# Tuning an antibody against an acyl carrier protein

This site poses a problem of mixed chemistry. Its helices and loops set acidic side chains, which are costly to bury without a partner, right beside hydrophobic ones that favor shelter from water. A binder has to accommodate both on one surface.

The target is an acyl carrier protein from Mycoplasmatota: MKKLIYDKLRSFTNKSFKDDDDIYSIGIDSLDFVELITDVEEKYKIEITDEELLKVKTVKDVVDLIESKLQK

The starting binder is an antibody Fv: VH: EVKLEESGGGLVQPGGSMKLSCVASGFTSSIYAINWVRQSPEKGLEWVAEILFYSSGYVTYYAESVKGRFTISSDKSKRSVYLQMNNLRAEDTGIYFCSLYENRLLYWGQGTLVTVSS VL: QAVVTQESALTTSPGETVTLTCRSSTGAVSTSNNTNWVQEKPDHLFTGLIGGTSNRFPGVPARFSGSLIGDKAALTITGAQTDDEAIYFCALLLFLGVVFGGGTKLTVL

Predicted complex (target, then binder):
């Protein structure tokens, strides 16, 4: 899962990033971010709420949120 | 073709309230954002707020200068986005545009004038 | 907070090639693919020209092109026309909001 998320994020930016980087600082915009979220929701048939999205701060938070939804 | 139409602007006193509307059509993606952007002689173009739609709902973001005073909302059945503006100040005066961001393209409406004057 | 800087004014002639530039204080213009170019004509008529740094909006003439040159985004008008006289804004789309440049007034004599 982490590799898939990183590969998608790399499709939006040529800036290097890692787990503890702020999602705001890696060179993606808000539309890029929700494109990733929507692709994951559709592929894995999960729902990520706006309240959960607003808590995301780092690249690691994105990975952890998505993985937590898949543990059901 | 993308079409955007703003309405609801006018004259209001400092401390007053006003609600702007944006009707948006002609786009095909379920993933898009509507931004409010304002233009003034002193500050030029300034981003105000965003509502960002995705498959499970939407999220909203605000410029620091308007947090706590402005609220963006939507009614998808009417293809409408609203900007509720409370506790208005003279520096909120400007032409307010709704802007559609879809597929990396930022489309513009024709604007509605908001004048905050005592 | 990011600051986007553009030339305040440029002058060109019909048929000439002119390039407008846009730089961000954080470097984000050159490291991301999220720059839009917007034309303003009287009275406050805004028309998108370029998005995603280099993609033309539907219906925008081929003489308008977007690119990266070093640490700057660039709008190039190849064969400027008199009706290209306008103010051109660079818009950098960030995760949290949009940062606009001050605009470049292009005069075509």
């Amino acid at each position: 899962m982490k590799k898939l998320i990183y590969d998608k994020l790399r499709s939006f930016t040529n800036k290097s990033f890692k787990d503890d980087d702020d999602i705001y600082s890696i060179g993606i915009d808000s539309l890029d971010f929700v494109e990733l979220i929507t692709d994951v929701e559709e592929k894995y048939k999960i729902e990520i709420t706006d309240e959960e999205l607003l808590k995301v701060k780092t690249v690691k938070d994105v990975v952890d949120l998505i993985e937590s939804k898949l543990q059901k | 073709e993308v079409k955007l139409e703003e309405s609801g602007g006018g004259l209001v006193q400092p401390g007053g309230s006003m609600k702007l509307s944006c009707v948006a059509s002609g786009f095909t993606s379920s993933i898009y954002a509507i931004n409010w952007v304002r233009q003034s002689p002193e500050k030029g173009l300034e981003w105000v707020a965003e509502i960002l739609f995705y498959s499970s709902g939407y999220v909203t973001y605000y410029a620091e200068s308007v947090k706590g005073r402005f609220t963006i909302s939507s009614d998808k059945s009417k293809r409408s986005v609203y900007l509720q503006m409370n506790n208005l100040r003279a520096e909120d005066t400007g032409i307010y545009f709704c802007s559609l961001y879809e597929n990396r393209l930022l489309y513009w409406g024709q604007g509605t004038l908001v004048t905050v004057s005592s | 907070q990011a600051v986007v800087t553009q030339e305040s004014a440029l002058t060109t002639s019909p048929g000439e090639t002119v390039t407008l530039t846009c730089r961000s204080s954080t470097g984000a213009v050159s490291t991301s693919n999220n720059t839009n170019w917007v034309q303003e004509k009287p009275d406050h008529l805004f028309t998108g020209l370029i998005g995603g740094t280099s993609n033309r909006f539907p219906g925008v003439p081929a003489r308008f092109s977007g690119s990266l040159i070093g640490d700057k985004a660039a709008l190039t008008i190849t064969g400027a026309q008199t009706d290209d006289e306008a103010i051109y804004f660079c818009a950098l789309l960030l995760f949290l909001g949009v940062v606009f440049g001050g605009g470049t007034k292009l005069t075509v004599l």

None of these antibodies has been made or assayed, and every structure and binding outcome is computed. Numbering runs sequentially along each chain, without an antibody numbering scheme. Binder residues carry VH or VL, and all others belong to the target. Each mutant is built on the running best, initially the starting design, and compared with it.

## VH I31N

VH Ile31, in CDR-H1, rests against the target's Leu31 and Thr38. What happens when it becomes a polar asparagine?

Prediction: The modelled interface is about as good as before, so isoleucine stays. Asparagine leans on Val34 and hydrogen-bonds to Thr38, which may offset the lost hydrophobic contact.

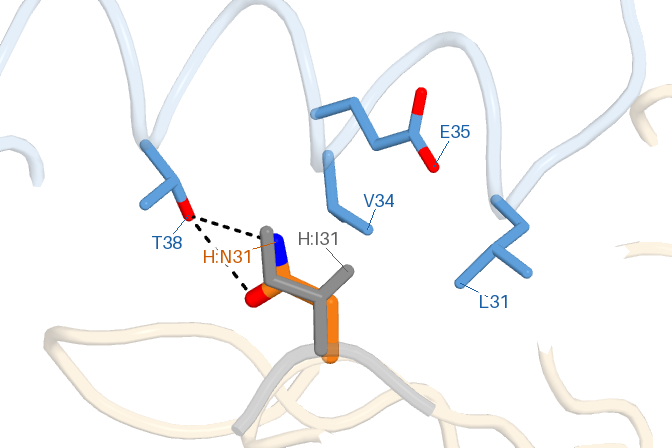
VH I31N near Leu31, Val34, Glu35 and Thr38, with the old side chain gray, the new one orange and target residues blue. Each close-up shows one of several predicted models, with close polar atoms joined by dashes; the discussion ignores those that don't recur across predictions.

## VH L52F

VH Leu52, in CDR-H2, sits against Ser30, Leu31 and Val34. How does an aromatic ring fare here?

Prediction: The effect is strongly negative, and leucine stays. The mutant cannot be placed reliably on the target, so no contacts explain the result. The ring may simply be too bulky.

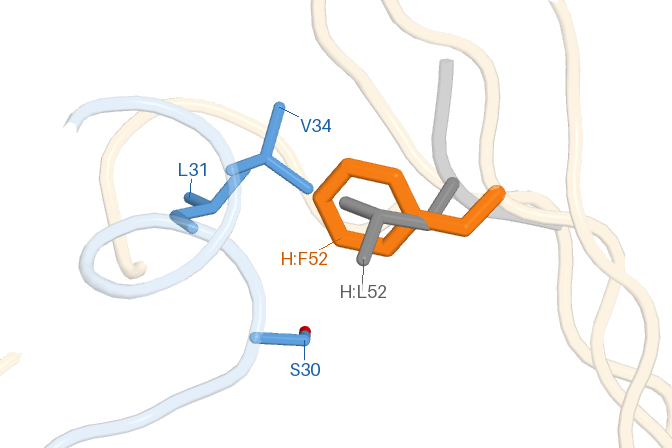
VH L52F beside Ser30, Leu31 and Val34.

## VH L52V

What if the same leucine, facing Ser30, Leu31 and Val34, is shortened to valine?

Prediction: The modelled interface improves, and this mutant becomes the running best. Valine keeps the same partners. Meanwhile VH Ile31 reaches Glu35, VH Ser55 meets Thr38, and VL Asn34 trades its packing on Asp29 for a hydrogen bond. Together with the phenylalanine result, this suggests a tight space where a smaller side chain lets its neighbors settle.

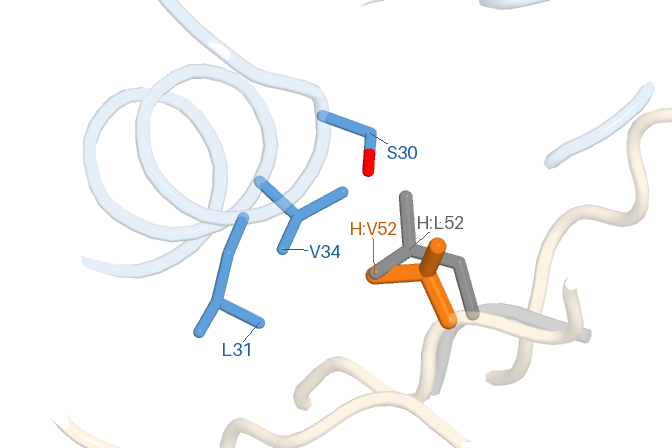
VH L52V beside Ser30, Leu31 and Val34.

## VL L94I

VL Leu94, in CDR-L3, only grazes Ile28, Asp29 and Ser30. Does its isomer, isoleucine, make a difference?

Prediction: The effect is neutral, and leucine is retained. Isoleucine is just as peripheral. VL Leu93 gains contact with Asp29 while VH Ile31 loses Glu35, with no evident net benefit.

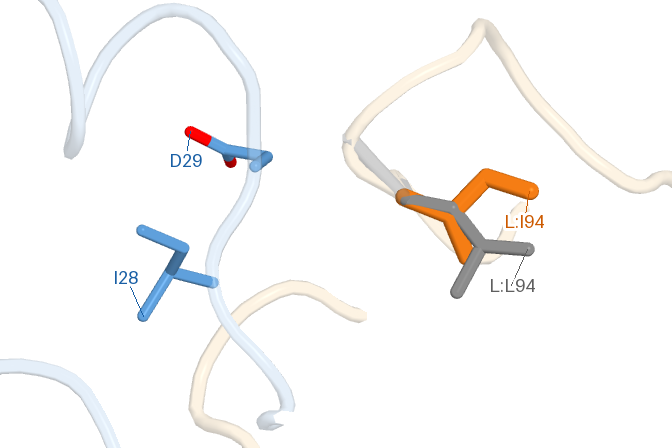
VL L94I near Ile28 and Asp29.

## VL F95L

VL Phe95, in CDR-L3, nestles against Ile23, Tyr24, Ile28, Asp29 and Phe33, and shares a backbone hydrogen bond with Ile28. What follows if leucine replaces it?

Prediction: Modelled binding is essentially unchanged, and the running best keeps phenylalanine. Leucine preserves those contacts and adds Ser30, with some reshuffling elsewhere. This largely hydrophobic patch apparently does not require an aromatic ring.

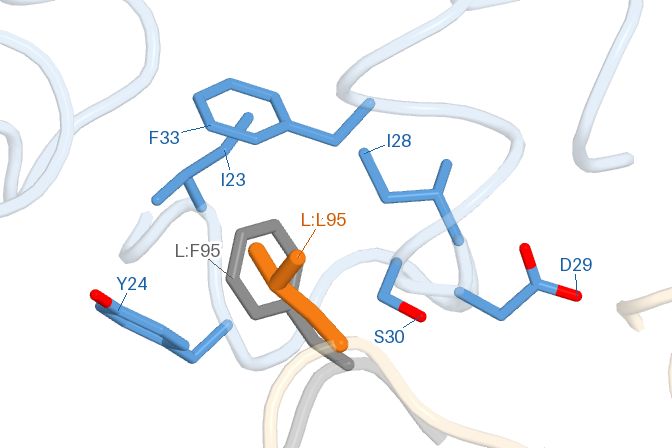
VL F95L among Ile23, Tyr24, Ile28, Asp29, Ser30 and Phe33.

## VH Y54M

VH Tyr54, in CDR-H2, lies against Val34, Ile37, Glu41 and Leu53 and hydrogen-bonds to the backbone of Ile48 and Asp50. What does a flexible methionine do there?

Prediction: The modelled interface deteriorates sharply, so tyrosine stays. Methionine holds only Val34, and neighboring VH Ser55 loses Thr38 and Glu41. Tyrosine probably suits this spot because its ring covers hydrophobic surface while its hydroxyl reaches the target's backbone.

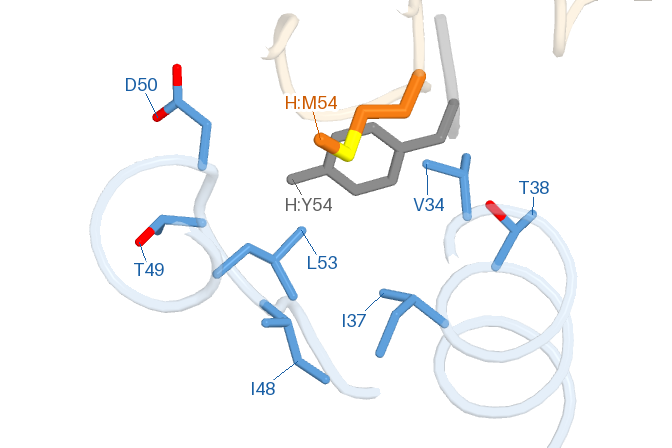
VH Y54M with Val34, Ile37, Ile48, Asp50 and Leu53.

## VH S55G

VH Ser55, in CDR-H2, touches Thr38 and hydrogen-bonds to Glu41. What comes of removing its side chain?

Prediction: The replacement is predicted to weaken binding and is dropped. Glycine makes no lasting contact, and VH Tyr54 loses Ile37 and its bond to Ile48. The serine likely both pairs with the carboxylate and steadies the loop.

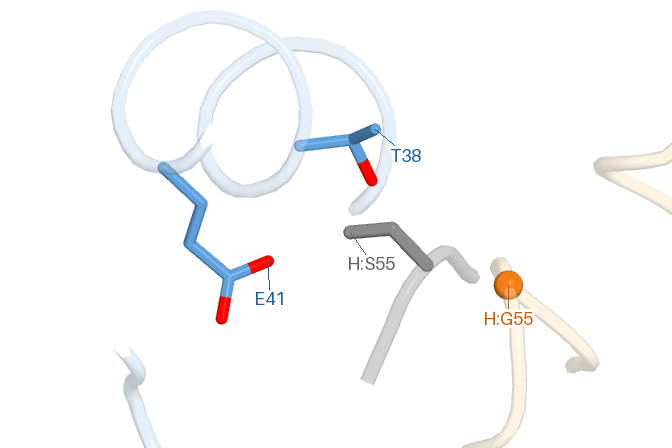
VH S55G near Thr38 and Glu41.

## VH I31T

In the running best, VH Ile31 contacts Leu31, Glu35 and Thr38. How does threonine, also branched but smaller and polar, compare?

Prediction: The effect is negative, and isoleucine remains. Threonine merely brushes Leu31 and Val34. Isoleucine and asparagine both engage Thr38, so reach may matter more here than polarity.

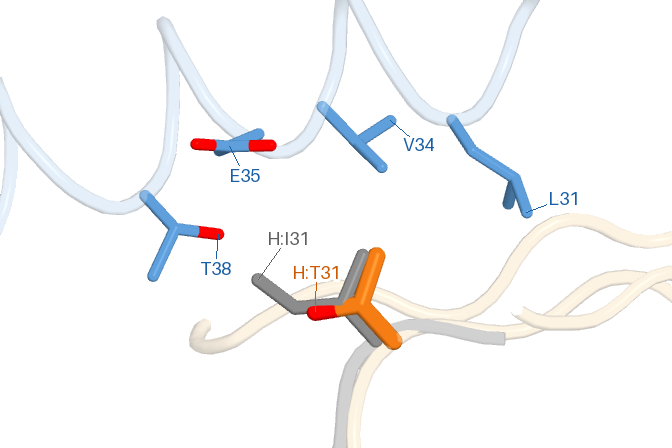
VH I31T near Leu31, Val34, Glu35 and Thr38.

## VH S56L

VH Ser56, in CDR-H2, also hydrogen-bonds to Glu41. What is the effect of putting leucine in its place?

Prediction: Binding is expected to weaken greatly, so serine stays. Leucine cannot supply that bond and only skims Glu47, while VH Tyr54 again loses Ile37 and Ile48. A bulky nonpolar group seems ill suited to this acidic edge.

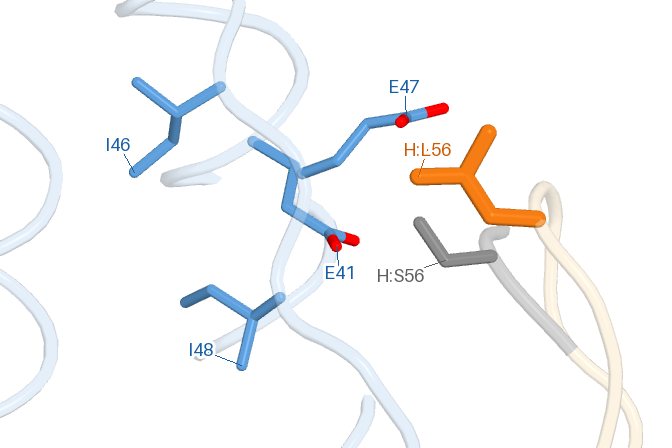
VH S56L near Glu41, Ile46, Glu47 and Ile48.

## VH S55N

Asparagine can donate hydrogen bonds too. What happens when it replaces VH Ser55, the partner of Thr38 and Glu41?

Prediction: The modelled interface deteriorates, and the mutant is set aside. Asparagine bonds to Glu42 and gives up both original partners. As glycine also falls short, the position appears to favor a donor of serine's length.

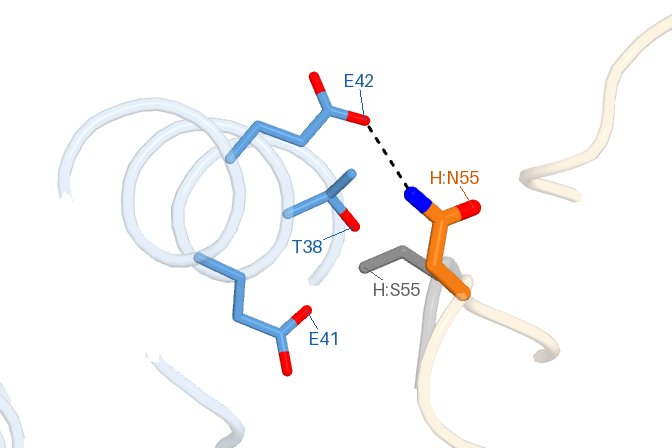
VH S55N with Thr38, Glu41 and Glu42.

## VL F95Y

VL Phe95 fits against Ile23, Tyr24, Ile28, Asp29 and Phe33. What does adding a hydroxyl to its ring do?

Prediction: The effect is strongly negative, and phenylalanine stays. Tyrosine keeps Tyr24, Phe33 and the backbone bond and adds Ser30, but no longer packs against Ile23, Ile28 or Asp29. The hydroxyl plausibly keeps the ring from seating in a nonpolar patch.

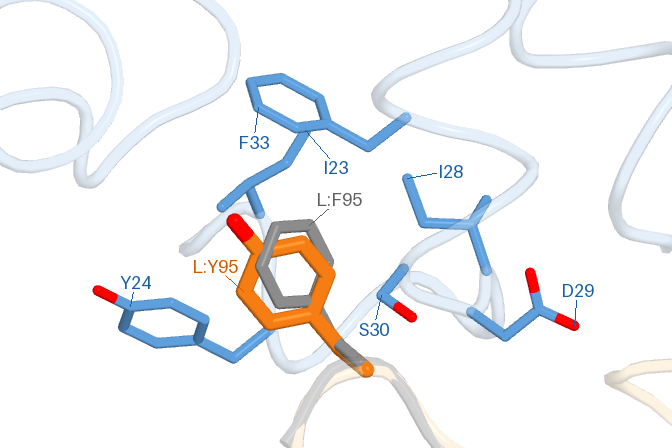
VL F95Y among Ile23, Tyr24, Ile28, Asp29, Ser30 and Phe33.

## VH Y54Q

VH Tyr54 combines packing around Val34, Ile37 and Leu53 with bonds to the target's backbone. How does polar glutamine fare instead?

Prediction: This mutant is predicted to weaken binding and is not kept. The antibody shifts, leaving glutamine against Thr38 and hydrogen-bonded to it. VH Lys67 gains a salt bridge to Asp50, but VH Glu50 loses Ser30. Like methionine, glutamine seems unable to do both of tyrosine's jobs.

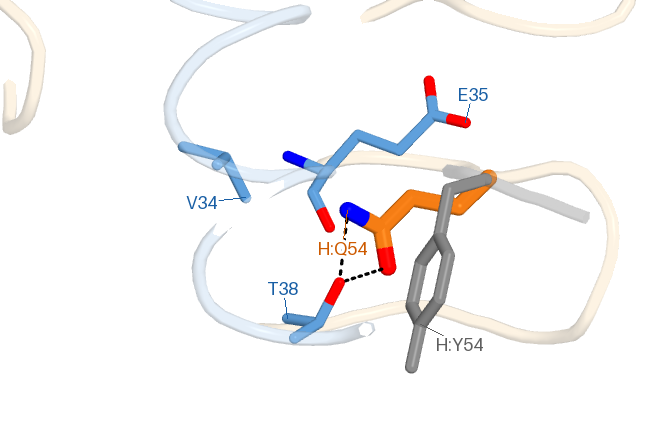
VH Y54Q near Val34, Glu35 and Thr38, with the old binder laid onto the new pose.

## VL F95Q

What if glutamine takes the place of VL Phe95, among Ile23, Tyr24, Ile28, Asp29 and Phe33?

Prediction: The modelled interface deteriorates badly, so phenylalanine remains. Glutamine keeps Tyr24, Phe33 and the backbone bond, and adds a bond to the backbone of Ser30. Like tyrosine, however, it loses the packing with Ile23, Ile28 and Asp29. Leucine preserves that packing, which points to a need for a wholly nonpolar side chain.

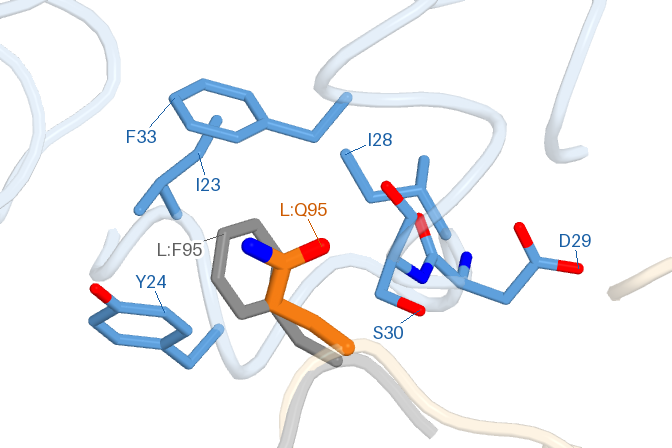
VL F95Q among Ile23, Tyr24, Ile28, Asp29, Ser30 and Phe33.

## VH R104W

VH Arg104, in CDR-H3, forms a salt bridge with Asp32. What comes of trading its charge for tryptophan's broad ring?

Prediction: The effect is strongly negative, and arginine is kept. Tryptophan lies against Gly27, Ile28 and Asp29 in a shifted pose that costs VH Ile31 and VH Glu50 contacts. The salt bridge probably helps set the antibody's position, though the ring's bulk may also contribute.

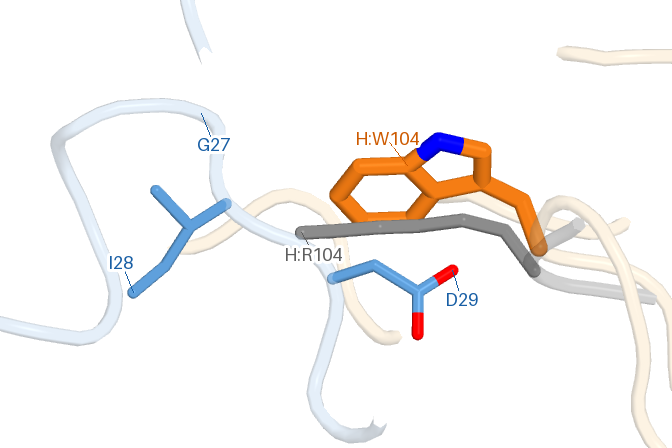
VH R104W near Gly27, Ile28 and Asp29, with the old binder laid onto the new pose.

## VL L93P

VL Leu93, in CDR-L3, has only glancing contact with Asp29. What does proline do here?

Prediction: The replacement is predicted to strengthen binding and joins VH L52V in the running best. Proline itself hardly meets Asp29. VL Ser32 gains a hydrogen bond to the backbone of Gly27, while VL Phe95 loses Asp29. The benefit looks indirect, perhaps because proline restricts the loop to a favorable shape.

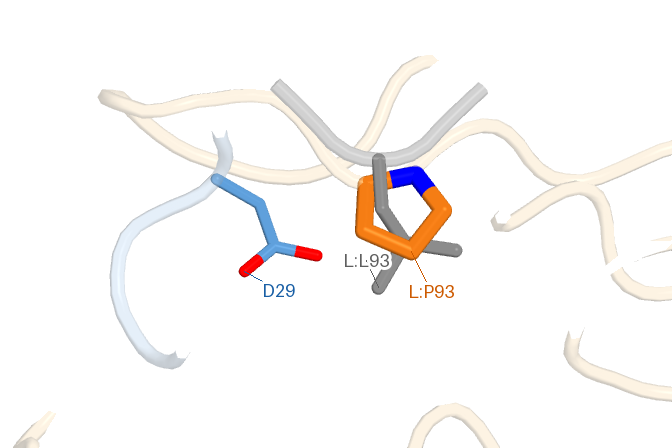
VL L93P near Asp29.

## VH E50R

VH Glu50, in CDR-H2, hydrogen-bonds to Ser30. Against an acidic target, what does reversing its charge do?

Prediction: The modelled interface deteriorates severely, and glutamate stays. The antibody adopts a different pose, with arginine just brushing Leu31. Arginine is longer and cannot accept a hydrogen bond as glutamate does, so local fit seems to outweigh overall charge.

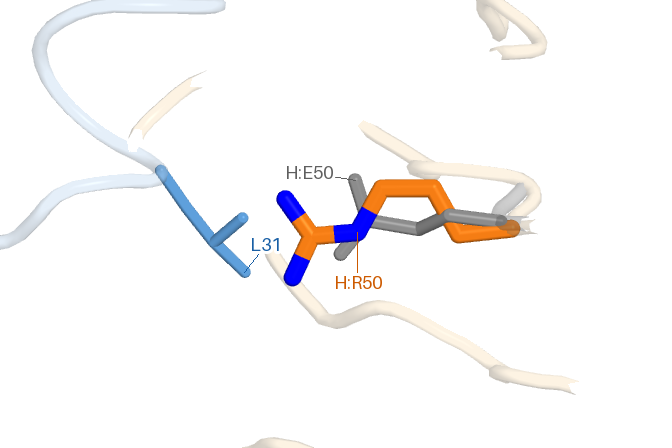
VH E50R near Leu31, with the old binder laid onto the new pose.

## VH G57S

VH Gly57, in CDR-H2, has no lasting contact with the target. Does giving it a serine side chain matter?

Prediction: The effect is negative, so glycine is retained. Serine finds no steady partner either, but VH Tyr54 loses Ile37, Glu41 and its bond to Ile48. Glycine may permit a backbone turn that aims the tyrosine.

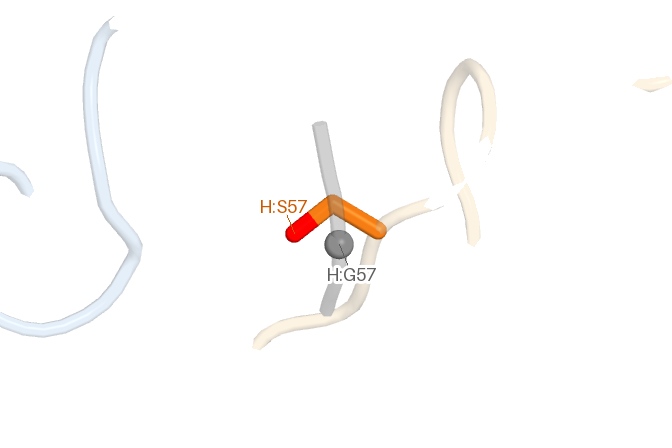
VH G57S, with no target residue close enough to draw.

## VL L94I beside VL Pro93

VL Leu94 still only grazes Ile28, Asp29 and Ser30. How does isoleucine fare now that it follows a proline?

Prediction: Modelled binding is again about the same, and leucine stays. Isoleucine remains marginal, although VL Pro93 now rests on Asp29. The position seems indifferent between these isomers.

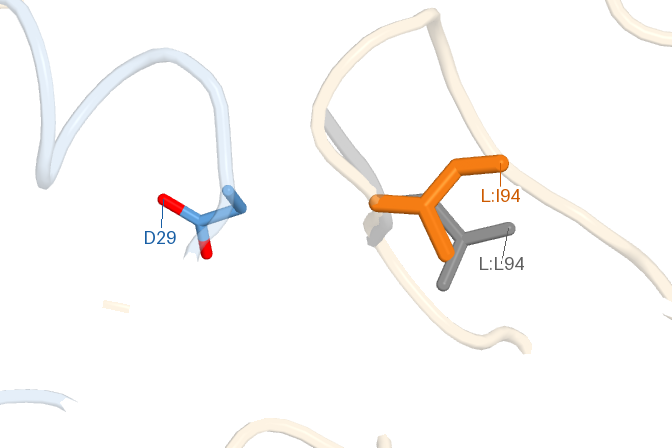
VL L94I near Asp29.

## The overall best design

The best design carries VH L52V + VL L93P. It is predicted to bind far better than the start, and its interface is modelled with confidence.

Its sequence is: VH: EVKLEESGGGLVQPGGSMKLSCVASGFTSSIYAINWVRQSPEKGLEWVAEIVFYSSGYVTYYAESVKGRFTISSDKSKRSVYLQMNNLRAEDTGIYFCSLYENRLLYWGQGTLVTVSS VL: QAVVTQESALTTSPGETVTLTCRSSTGAVSTSNNTNWVQEKPDHLFTGLIGGTSNRFPGVPARFSGSLIGDKAALTITGAQTDDEAIYFCALPLFLGVVFGGGTKLTVL

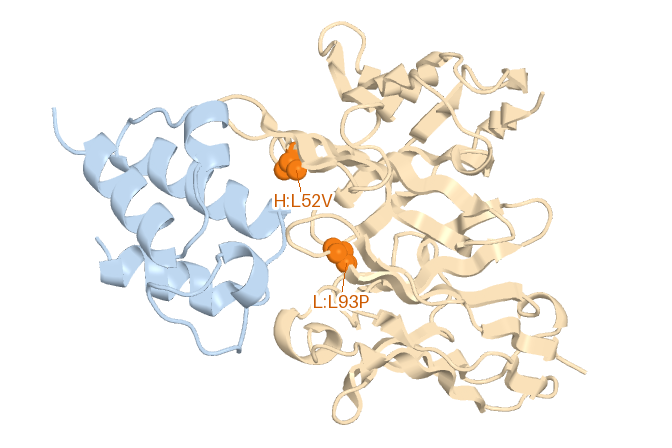
The final complex, with the target pale blue, the binder pale orange and side chains that differ from the start as orange spheres.

## What this target wants from a binder

The predictions favor hydrophobic anchors flanked by well-placed polar groups. VH 54 favors tyrosine, covering Val34, Ile37 and Leu53 while bonding to the backbone of Ile48 and Asp50. VL 95 favors phenylalanine or leucine against Ile23, Tyr24, Ile28 and Phe33. VH 52 does best with compact valine beside Val34, and VH 31 with a side chain that reaches Thr38.

Around these, the models favor serines at VH 55 and VH 56 for Glu41, arginine at VH 104 for Asp32, and glutamate at VH 50 for Ser30. VH Tyr101 and VL Asn34 hydrogen-bond to Asp29, though neither is varied here. Glycine at VH 57 and proline at VL 93 appear to help through loop shape.

The predictions argue against bulk at VH 52 or VH 56, polar groups at VL 95, removing the tyrosine at VH 54 or the arginine at VH 104, and adding positive charge at VH 50 merely because the target is acidic.